User: An exposed phenylalanine sits on a strand of this target, near a methionine and an arginine in a loop. The protein is a DUF306 domain-containing protein from unclassified Armatimonadota, possibly just one domain of it.

The target sequence is: MAPMPWMLSLAALLAAGLLGGCTRSQPFIGKWQGERTDILKGDESPTANTLRIVEVEIKRDGTFVYTSAGFPATGTFRPGNGGLLLDVKEVMGRSIESMGSSAVSQFRPLEVRRVDDTTIEIRDPGGVDRSWIQLKKVAEPATSP

The starting binder, a 78-residue helical minibinder, is: DEEEEEELENAIMAFYKLMKFFGEQVKAEVAKDGADVSEDTKKEIKQAKKIAKVLIKYAKSKDLKDALKEVLAILEEI

A model of the two together, with the target as the first chain:
């Protein structure tokens, strides 16, 4: 008997619990963008603005592109922790596996959870900060002509 | 406030992890094969140096500043 405890507060994320790329990942498919709005207060330089930007694209083929400060990391995703786990395989086009198992172990999976139809949150648990960054679904340009 | 400082530390550590890996990988490629650094990679290095210098100004702890200086040193060796 494995009761689901009160951690069912993640119930909105249950859809991603088992299999990468199947129906449980469908709510996460898309392009998502947000900003670290409270860093570099008062600095409106182009570099500071770029630094605040966080994006993730979660694709139907089971891959993702995560971009932080304009620097992409890519890999594959799988269900986990009531949402998605993003396993980084490349950073800026370079395979982390080519650097050996020690480099691979330093890239803990990125964690994604669903908030609602237009909002997900992403976290890098390998940093000093375990805070979730809120990302909004990117609206396609107004092309419903 | 504390949330803003936490977000900055998260951004710095995310940047550090990516750029340390990237810089060390590029150095290894050059050392192993004598490969020229591509123009796209040169642009990425230039941008990463700019970001590191900005983050150093705002980092509140010596440990974070030292991490960013390590990244900058790696990138400057390329």
């Amino acid at each position: 008997m494995a009761p689901m405890p009160w951690m069912l507060s993640l119930a909105a994320l249950l859809a991603a619990g088992l299999l990468g790329g199947c129906t449980r990942s469908q709510p996460f498919i898309g392009k998502w963008q947000g900003e670290r709005t409270d860093i570099l207060k008062g600095d409106e330089s182009p570099t500071a603005n770029t630094l605040r930007i966080v994006e993730v694209e979660i694709k139907r083929d089971g891959t993702f592109v995560y971009t932080s400060a304009g620097f992409p990391a890519t890999g594959t995703f799988r269900p986990g922790n009531g949402g998605l786990l993003l396993d980084v395989k490349e950073v800026m086009g370079r395979s982390i596996e080519s650097m050996g198992s020690s480099a691979v172990s330093q890239f803990r999976p990125l964690e994604v959870r669903r908030v609602d139809d237009t909002t997900i949150e992403i976290r890098d648990p390998g940093g000093v900060d375990r805070s979730w960054i809120q990302l909004k679904k990117v609206a396609e340009p107004a092309t419903s002509p | 406030d504390e949330e803003e400082e936490e977000e900055l530390e998260n951004a710095i550590m995310a940047f550090y992890k990516l750029m340390k890996f990237f810089g060390e990988q590029v150095k290894a490629e050059v050392a192993k094969d004598g490969a020229d650094v591509s123009e796209d990679t040169k642009k990425e290095i230039k941008q990463a140096k700019k970001i590191a210098k900005v983050l150093i100004k705002y980092a509140k702890s010596k440990d974070l500043k030292d991490a960013l200086k390590e990244v900058l040193a790696i990138l400057e060796e390329i």

What kind of evidence is there for comparing designs?

Model: Structures and binding outcomes alike come from a model, with nothing measured at the bench. Every substitution is in the binder, and each design is compared with the baseline, the best design so far.

User: Take F22V with E24R, in the first helix. F22 rests against target M92 and R94, while E24 only grazes target M99.

Model: Predicted affinity decreases, and the model finds no convincing placement for the binder. Valine may be too short to cover M92 and R94, but the charge reversal could also contribute.

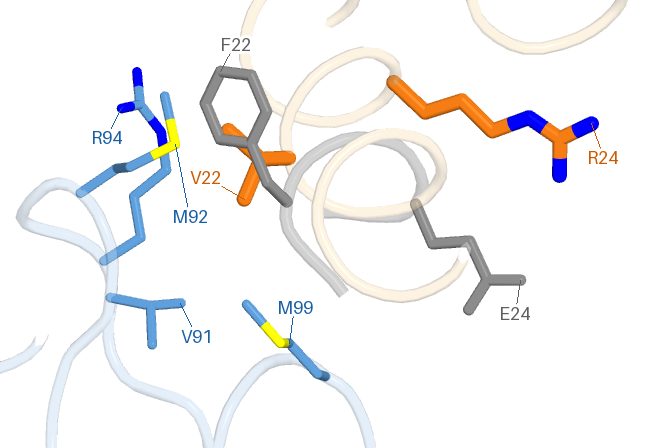
F22V and E24R near target M92, R94 and M99, with old side chains gray, new ones orange and target residues blue. These views use one predicted model apiece and draw its polar contacts as dashes; the text follows the consensus of the predictions, so the two can differ.

User: What about Y58K? This second-helix tyrosine touches target L40 and hydrogen-bonds to D43.

Model: Predicted affinity is about the same, so the baseline stays. Lysine still meets L40, probably through its hydrocarbon stem, and the lost hydrogen bond seems to matter little.

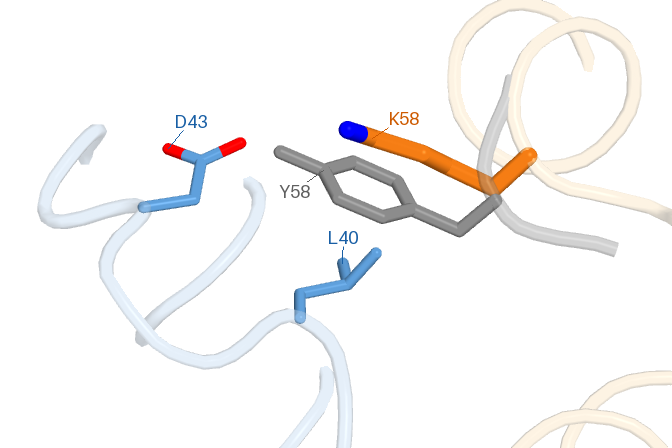
Y58K beside target L40 and D43.

User: And N10R, where the first-helix asparagine brushes target R36 and D129?

Model: The design is level by the score and is not kept. The binder shifts, placing the arginine near the like charge of target R130 and losing contacts with target I39, R36 and F107. Why this costs so little is unclear.

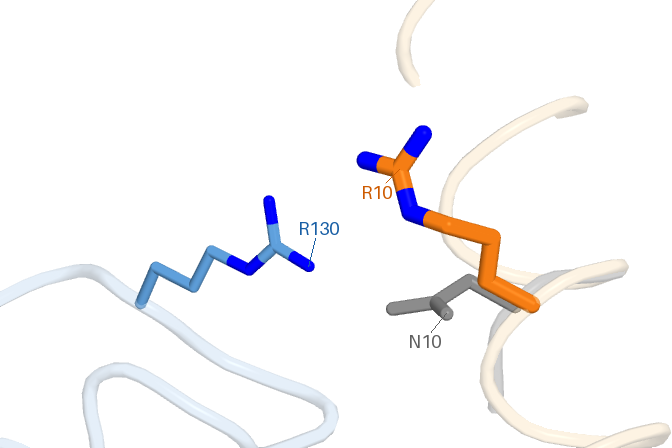
N10R near target R130, with the old binder laid onto the new pose.

User: How does L8V with L18W fare? In the first helix, L8 contacts target I39 and L18 contacts target V91.

Model: It is an equally good predicted binder, and neither substitution carries forward. Valine keeps I39, and tryptophan spreads over target Y66, F71, A73 and V91, while binder A11 leaves target R36. Extra contact need not bring a gain.

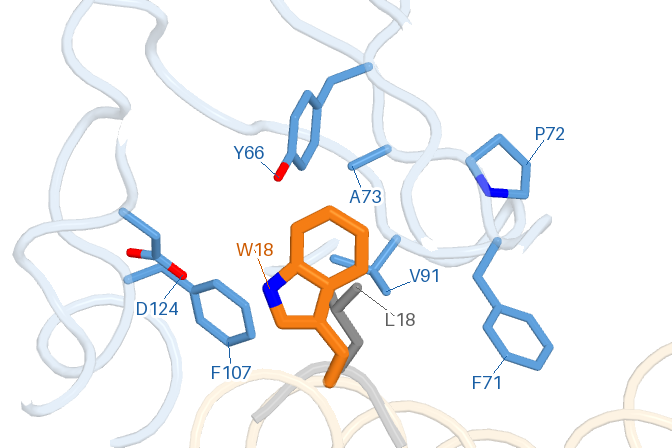
L18W among target Y66, F71, A73 and V91.

User: F15, also in the first helix, lies against target F71, that exposed phenylalanine. What does F15M do?

Model: The design is far less likely to bind, by the model, and has no reliable pose. Flexible methionine probably cannot reproduce the fit of a rigid, nonpolar ring.

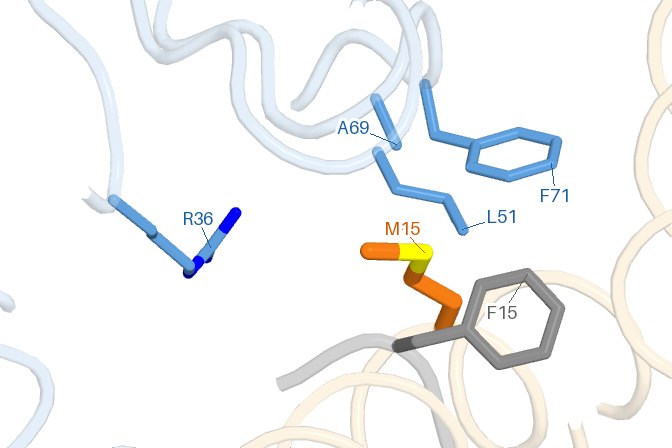
F15M near target L51, A69 and F71.

User: What happens with K17F? That first-helix lysine touches target F107 and forms a salt bridge with D124.

Model: Predicted affinity decreases sharply, with no trustworthy complex to inspect. Phenylalanine cannot pair with D124, and its bulk may fit poorly where a slender chain lay.

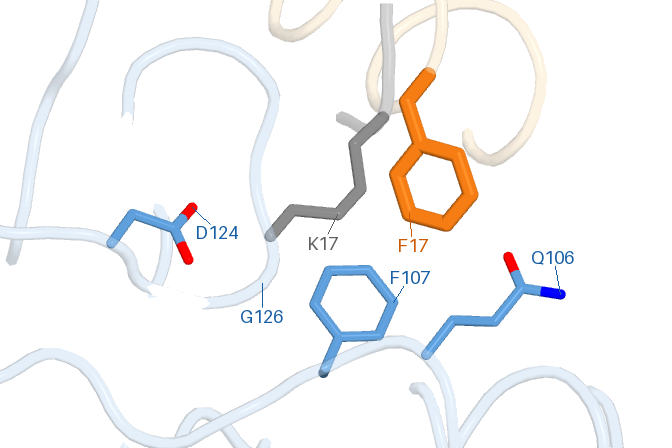
K17F near target F107 and D124.

User: Suppose that lysine changes by K17Y, together with E29R. E29, further along the helix, forms a salt bridge with target R94.

Model: This is a much poorer predicted binder, again without a dependable pose. Either substitution could be responsible: one puts another ring at 17, and the other offers R94 a like charge.

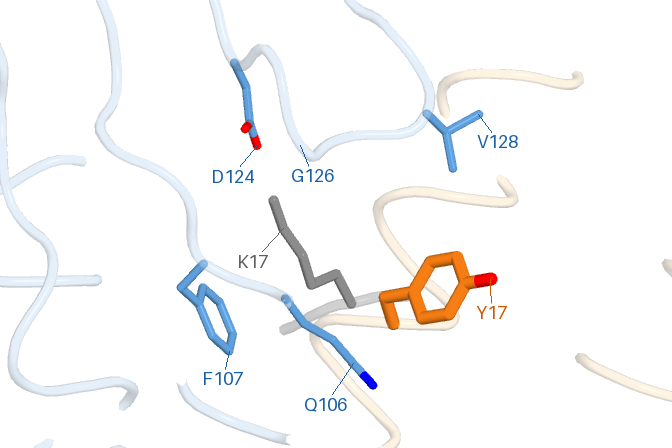
K17Y near target F107 and D124.

User: Consider F22A with I51P. F22 covers target M92 and R94, and I51, in the second helix, meets target L51 and F71.

Model: The pair is far inferior by the score, and its placement is uncertain. Alanine removes a broad surface and proline tends to break helices, but their effects cannot be separated here.

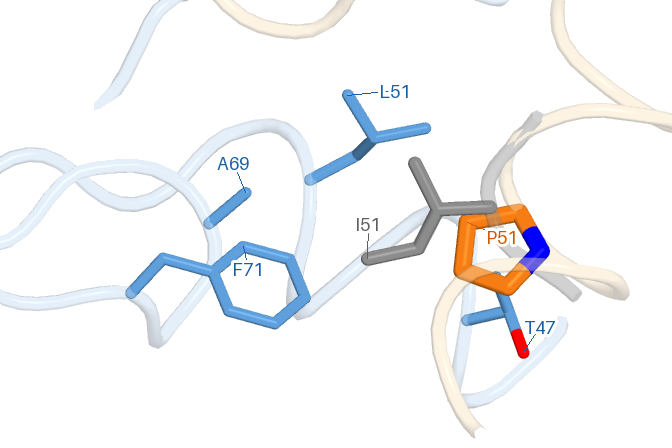
I51P near target L51 and F71, with the variant laid onto the earlier design's pose.

User: What about E29L alone, at the glutamate paired with target R94?

Model: Predicted affinity decreases steeply, and the model cannot settle on a pose. Leucine offers the arginine no countercharge, which suggests that the salt bridge helps position the binder.

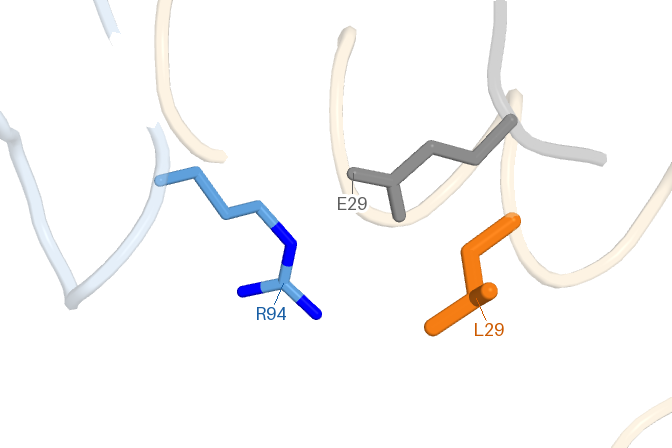
E29L beside target R94.

User: In the second helix, V54 touches target T47. How does V54F do?

Model: Predicted affinity increases, and this becomes the baseline. The ring reaches target L40, D43, T47, A48 and L51, apparently filling space that valine leaves open. Binder L8 also gains target L40, and binder N10 gains target V128.

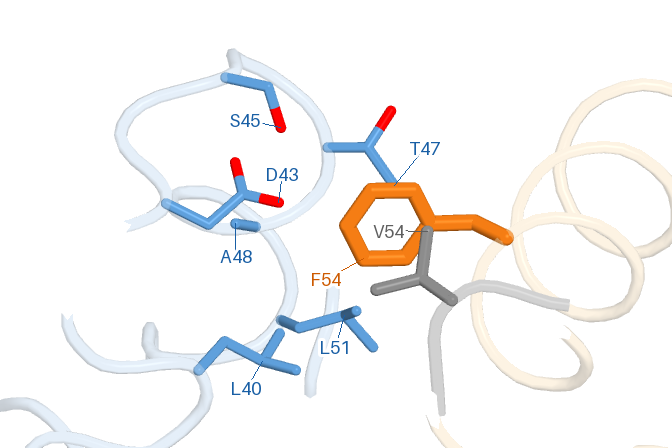
V54F among target L40, D43, T47, A48 and L51.

User: And E44A with Y58I, both in that helix? E44 contacts target M92, while Y58 touches target L40 and hydrogen-bonds to D43.

Model: By the model, it is about as likely to bind, so the baseline holds. Alanine only skims target F71 and M92, and binder M19 loses M92. Isoleucine keeps L40, as lysine does, so the bond to D43 again looks dispensable.

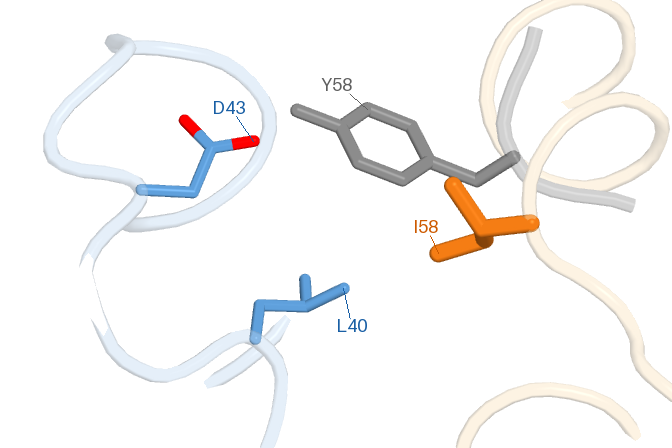
Y58I beside target L40 and D43.

User: Binder L55, in the second helix, leans on target L51. What does L55R do?

Model: It makes a far poorer predicted binder, with no credible pose. A likely reason is that arginine brings a charge into a nonpolar contact, where shedding water is costly.

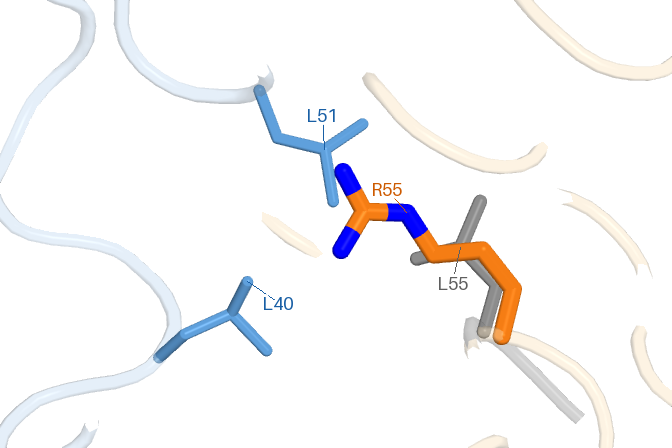
L55R near target L40 and L51, with the variant laid onto the earlier design's pose.

User: How about Q25T? This first-helix glutamine touches target R94 and M99 and hydrogen-bonds to S98.

Model: The design is superior by the score, so T25 joins F54 in the baseline. Threonine keeps R94 and M99 without the hydrogen bond, and binder F21 gains target A103. The shorter side chain may let the helices settle together more snugly.

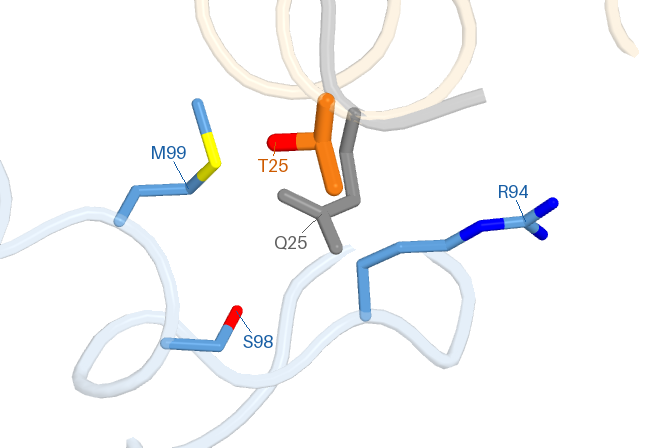
Q25T beside target R94, S98 and M99.

User: Take E29K with E44D. E29 has its salt bridge to target R94, and E44 lies against target M92.

Model: Predicted affinity decreases, and the pair is dropped. Lysine makes no lasting target contact, while aspartate keeps M92. Binder K17 gains a hydrogen bond to the backbone of target Q106, and binder V26 meets R94. The lost salt bridge is the likelier cause, though the decline is milder than with E29L.

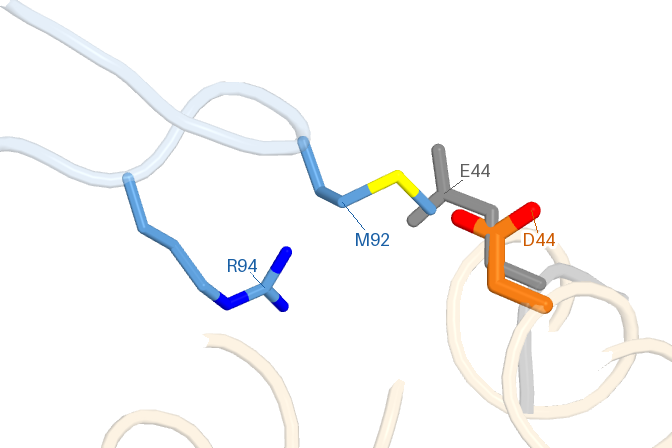
E44D beside target M92 and R94.

User: What of F15Y, which adds a hydroxyl to the ring lying against target F71?

Model: The model rates it much less likely to bind. Tyrosine leaves F71 for target L51 and A69, hydrogen-bonding to the L51 backbone. Elsewhere, salt bridges form with target K41 and R94, but binder E7 nears the like charge of target D38. With methionine also faring badly, the position seems to need phenylalanine's particular fit.

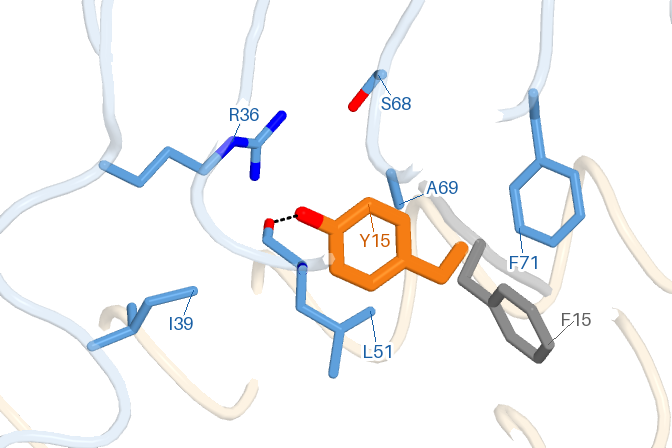
F15Y among target L51, A69 and F71.

User: And E7I with E44Y? E7, early in the first helix, grazes target I39 and S131, and E44 contacts target M92.

Model: This is a better predicted binder, and both substitutions enter the baseline. Tyrosine covers target F71, P72 and M92, while isoleucine lightly touches target D38, I39 and D129. Binder L18 gains M92, and binder Q47 hydrogen-bonds to the backbone of target A69.

The ring plausibly suits that nonpolar patch, though removing an acid near aspartates may also help. Binder K17 loses target F107 and D124, so its salt bridge is not essential here.

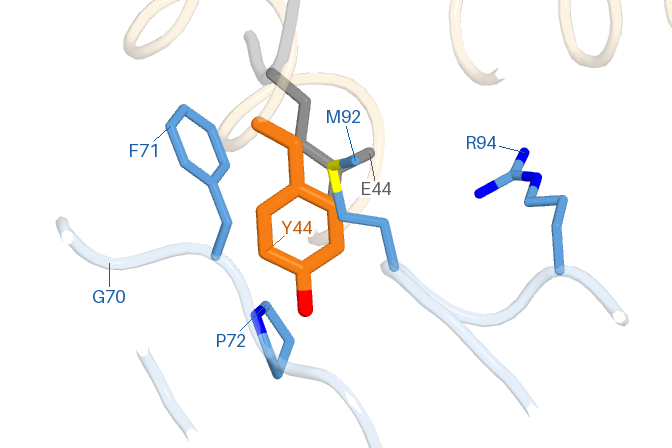
E44Y against target F71, P72 and M92.

User: What follows from L18I with F21E? In the first helix, L18 now touches target V91 and M92, and F21 touches target R94 and M99.

Model: Predicted affinity increases, and both carry forward. Isoleucine contacts target F107 instead, while glutamate keeps M99 and hydrogen-bonds to target S102. Binder A11 replaces N10 against target V128. A polar group may suit this edge of the site, but neither substitution is tested alone.

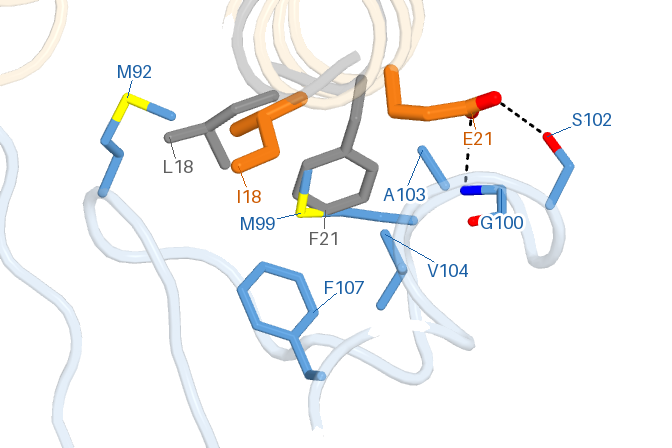
F21E and L18I near target M99, S102 and F107.

User: What about Q47N? This second-helix glutamine touches target F71 and hydrogen-bonds to the A69 backbone.

Model: The design is essentially tied by the score, and Q47 stays. Asparagine keeps F71 but loses the hydrogen bond, presumably through its shorter reach, at little apparent cost.

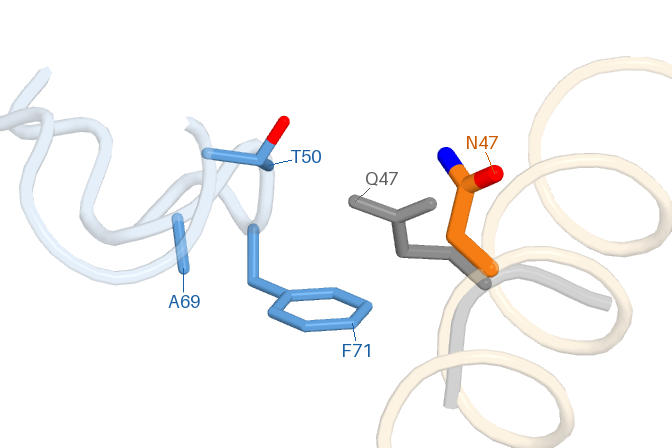
Q47N near target A69 and F71.

User: Which design comes out best, and what does this target want?

Model: The best carries E7I, L18I, F21E, Q25T, E44Y and V54F. It is a far better predicted binder than the start, with a confidently modelled interface.

Its sequence is: DEEEEEILENAIMAFYKIMKEFGETVKAEVAKDGADVSEDTKKYIKQAKKIAKFLIKYAKSKDLKDALKEVLAILEEI

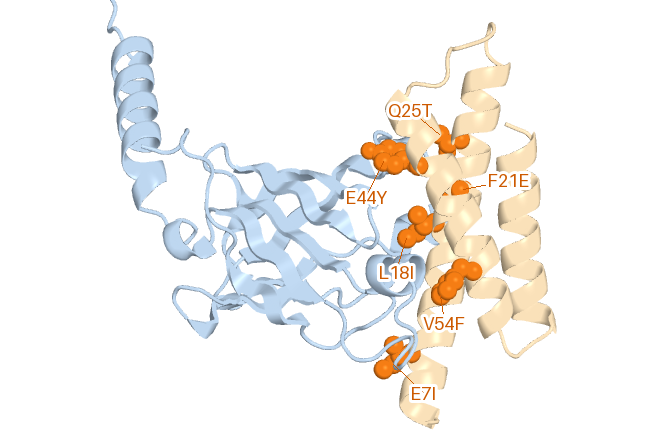
The whole final complex, with the target pale blue, the binder pale orange and side chains that differ from the start as orange spheres.

The predictions favor nonpolar cover for target F71 and M92, supplied by binder M19, F22, Y44, A48 and I51. They favor a large ring at binder 54, between target L40, T47 and L51, and a glutamate at binder 29 for target R94. Threonine suits 25, and I18 with E21 suits the edge formed by target F107, M99 and S102.

They also favor keeping binder F15 and L55, although neither is a clear contact in the final model. Binder 58 is tolerant, and its hydrogen bond, like that at 47, appears optional. The changes to avoid are methionine or tyrosine at 15, a ring at 17, loss of the acid at 29 and arginine at 55. Shrinking 22 and placing proline at 51 also look unfavorable, though both are seen only alongside another substitution.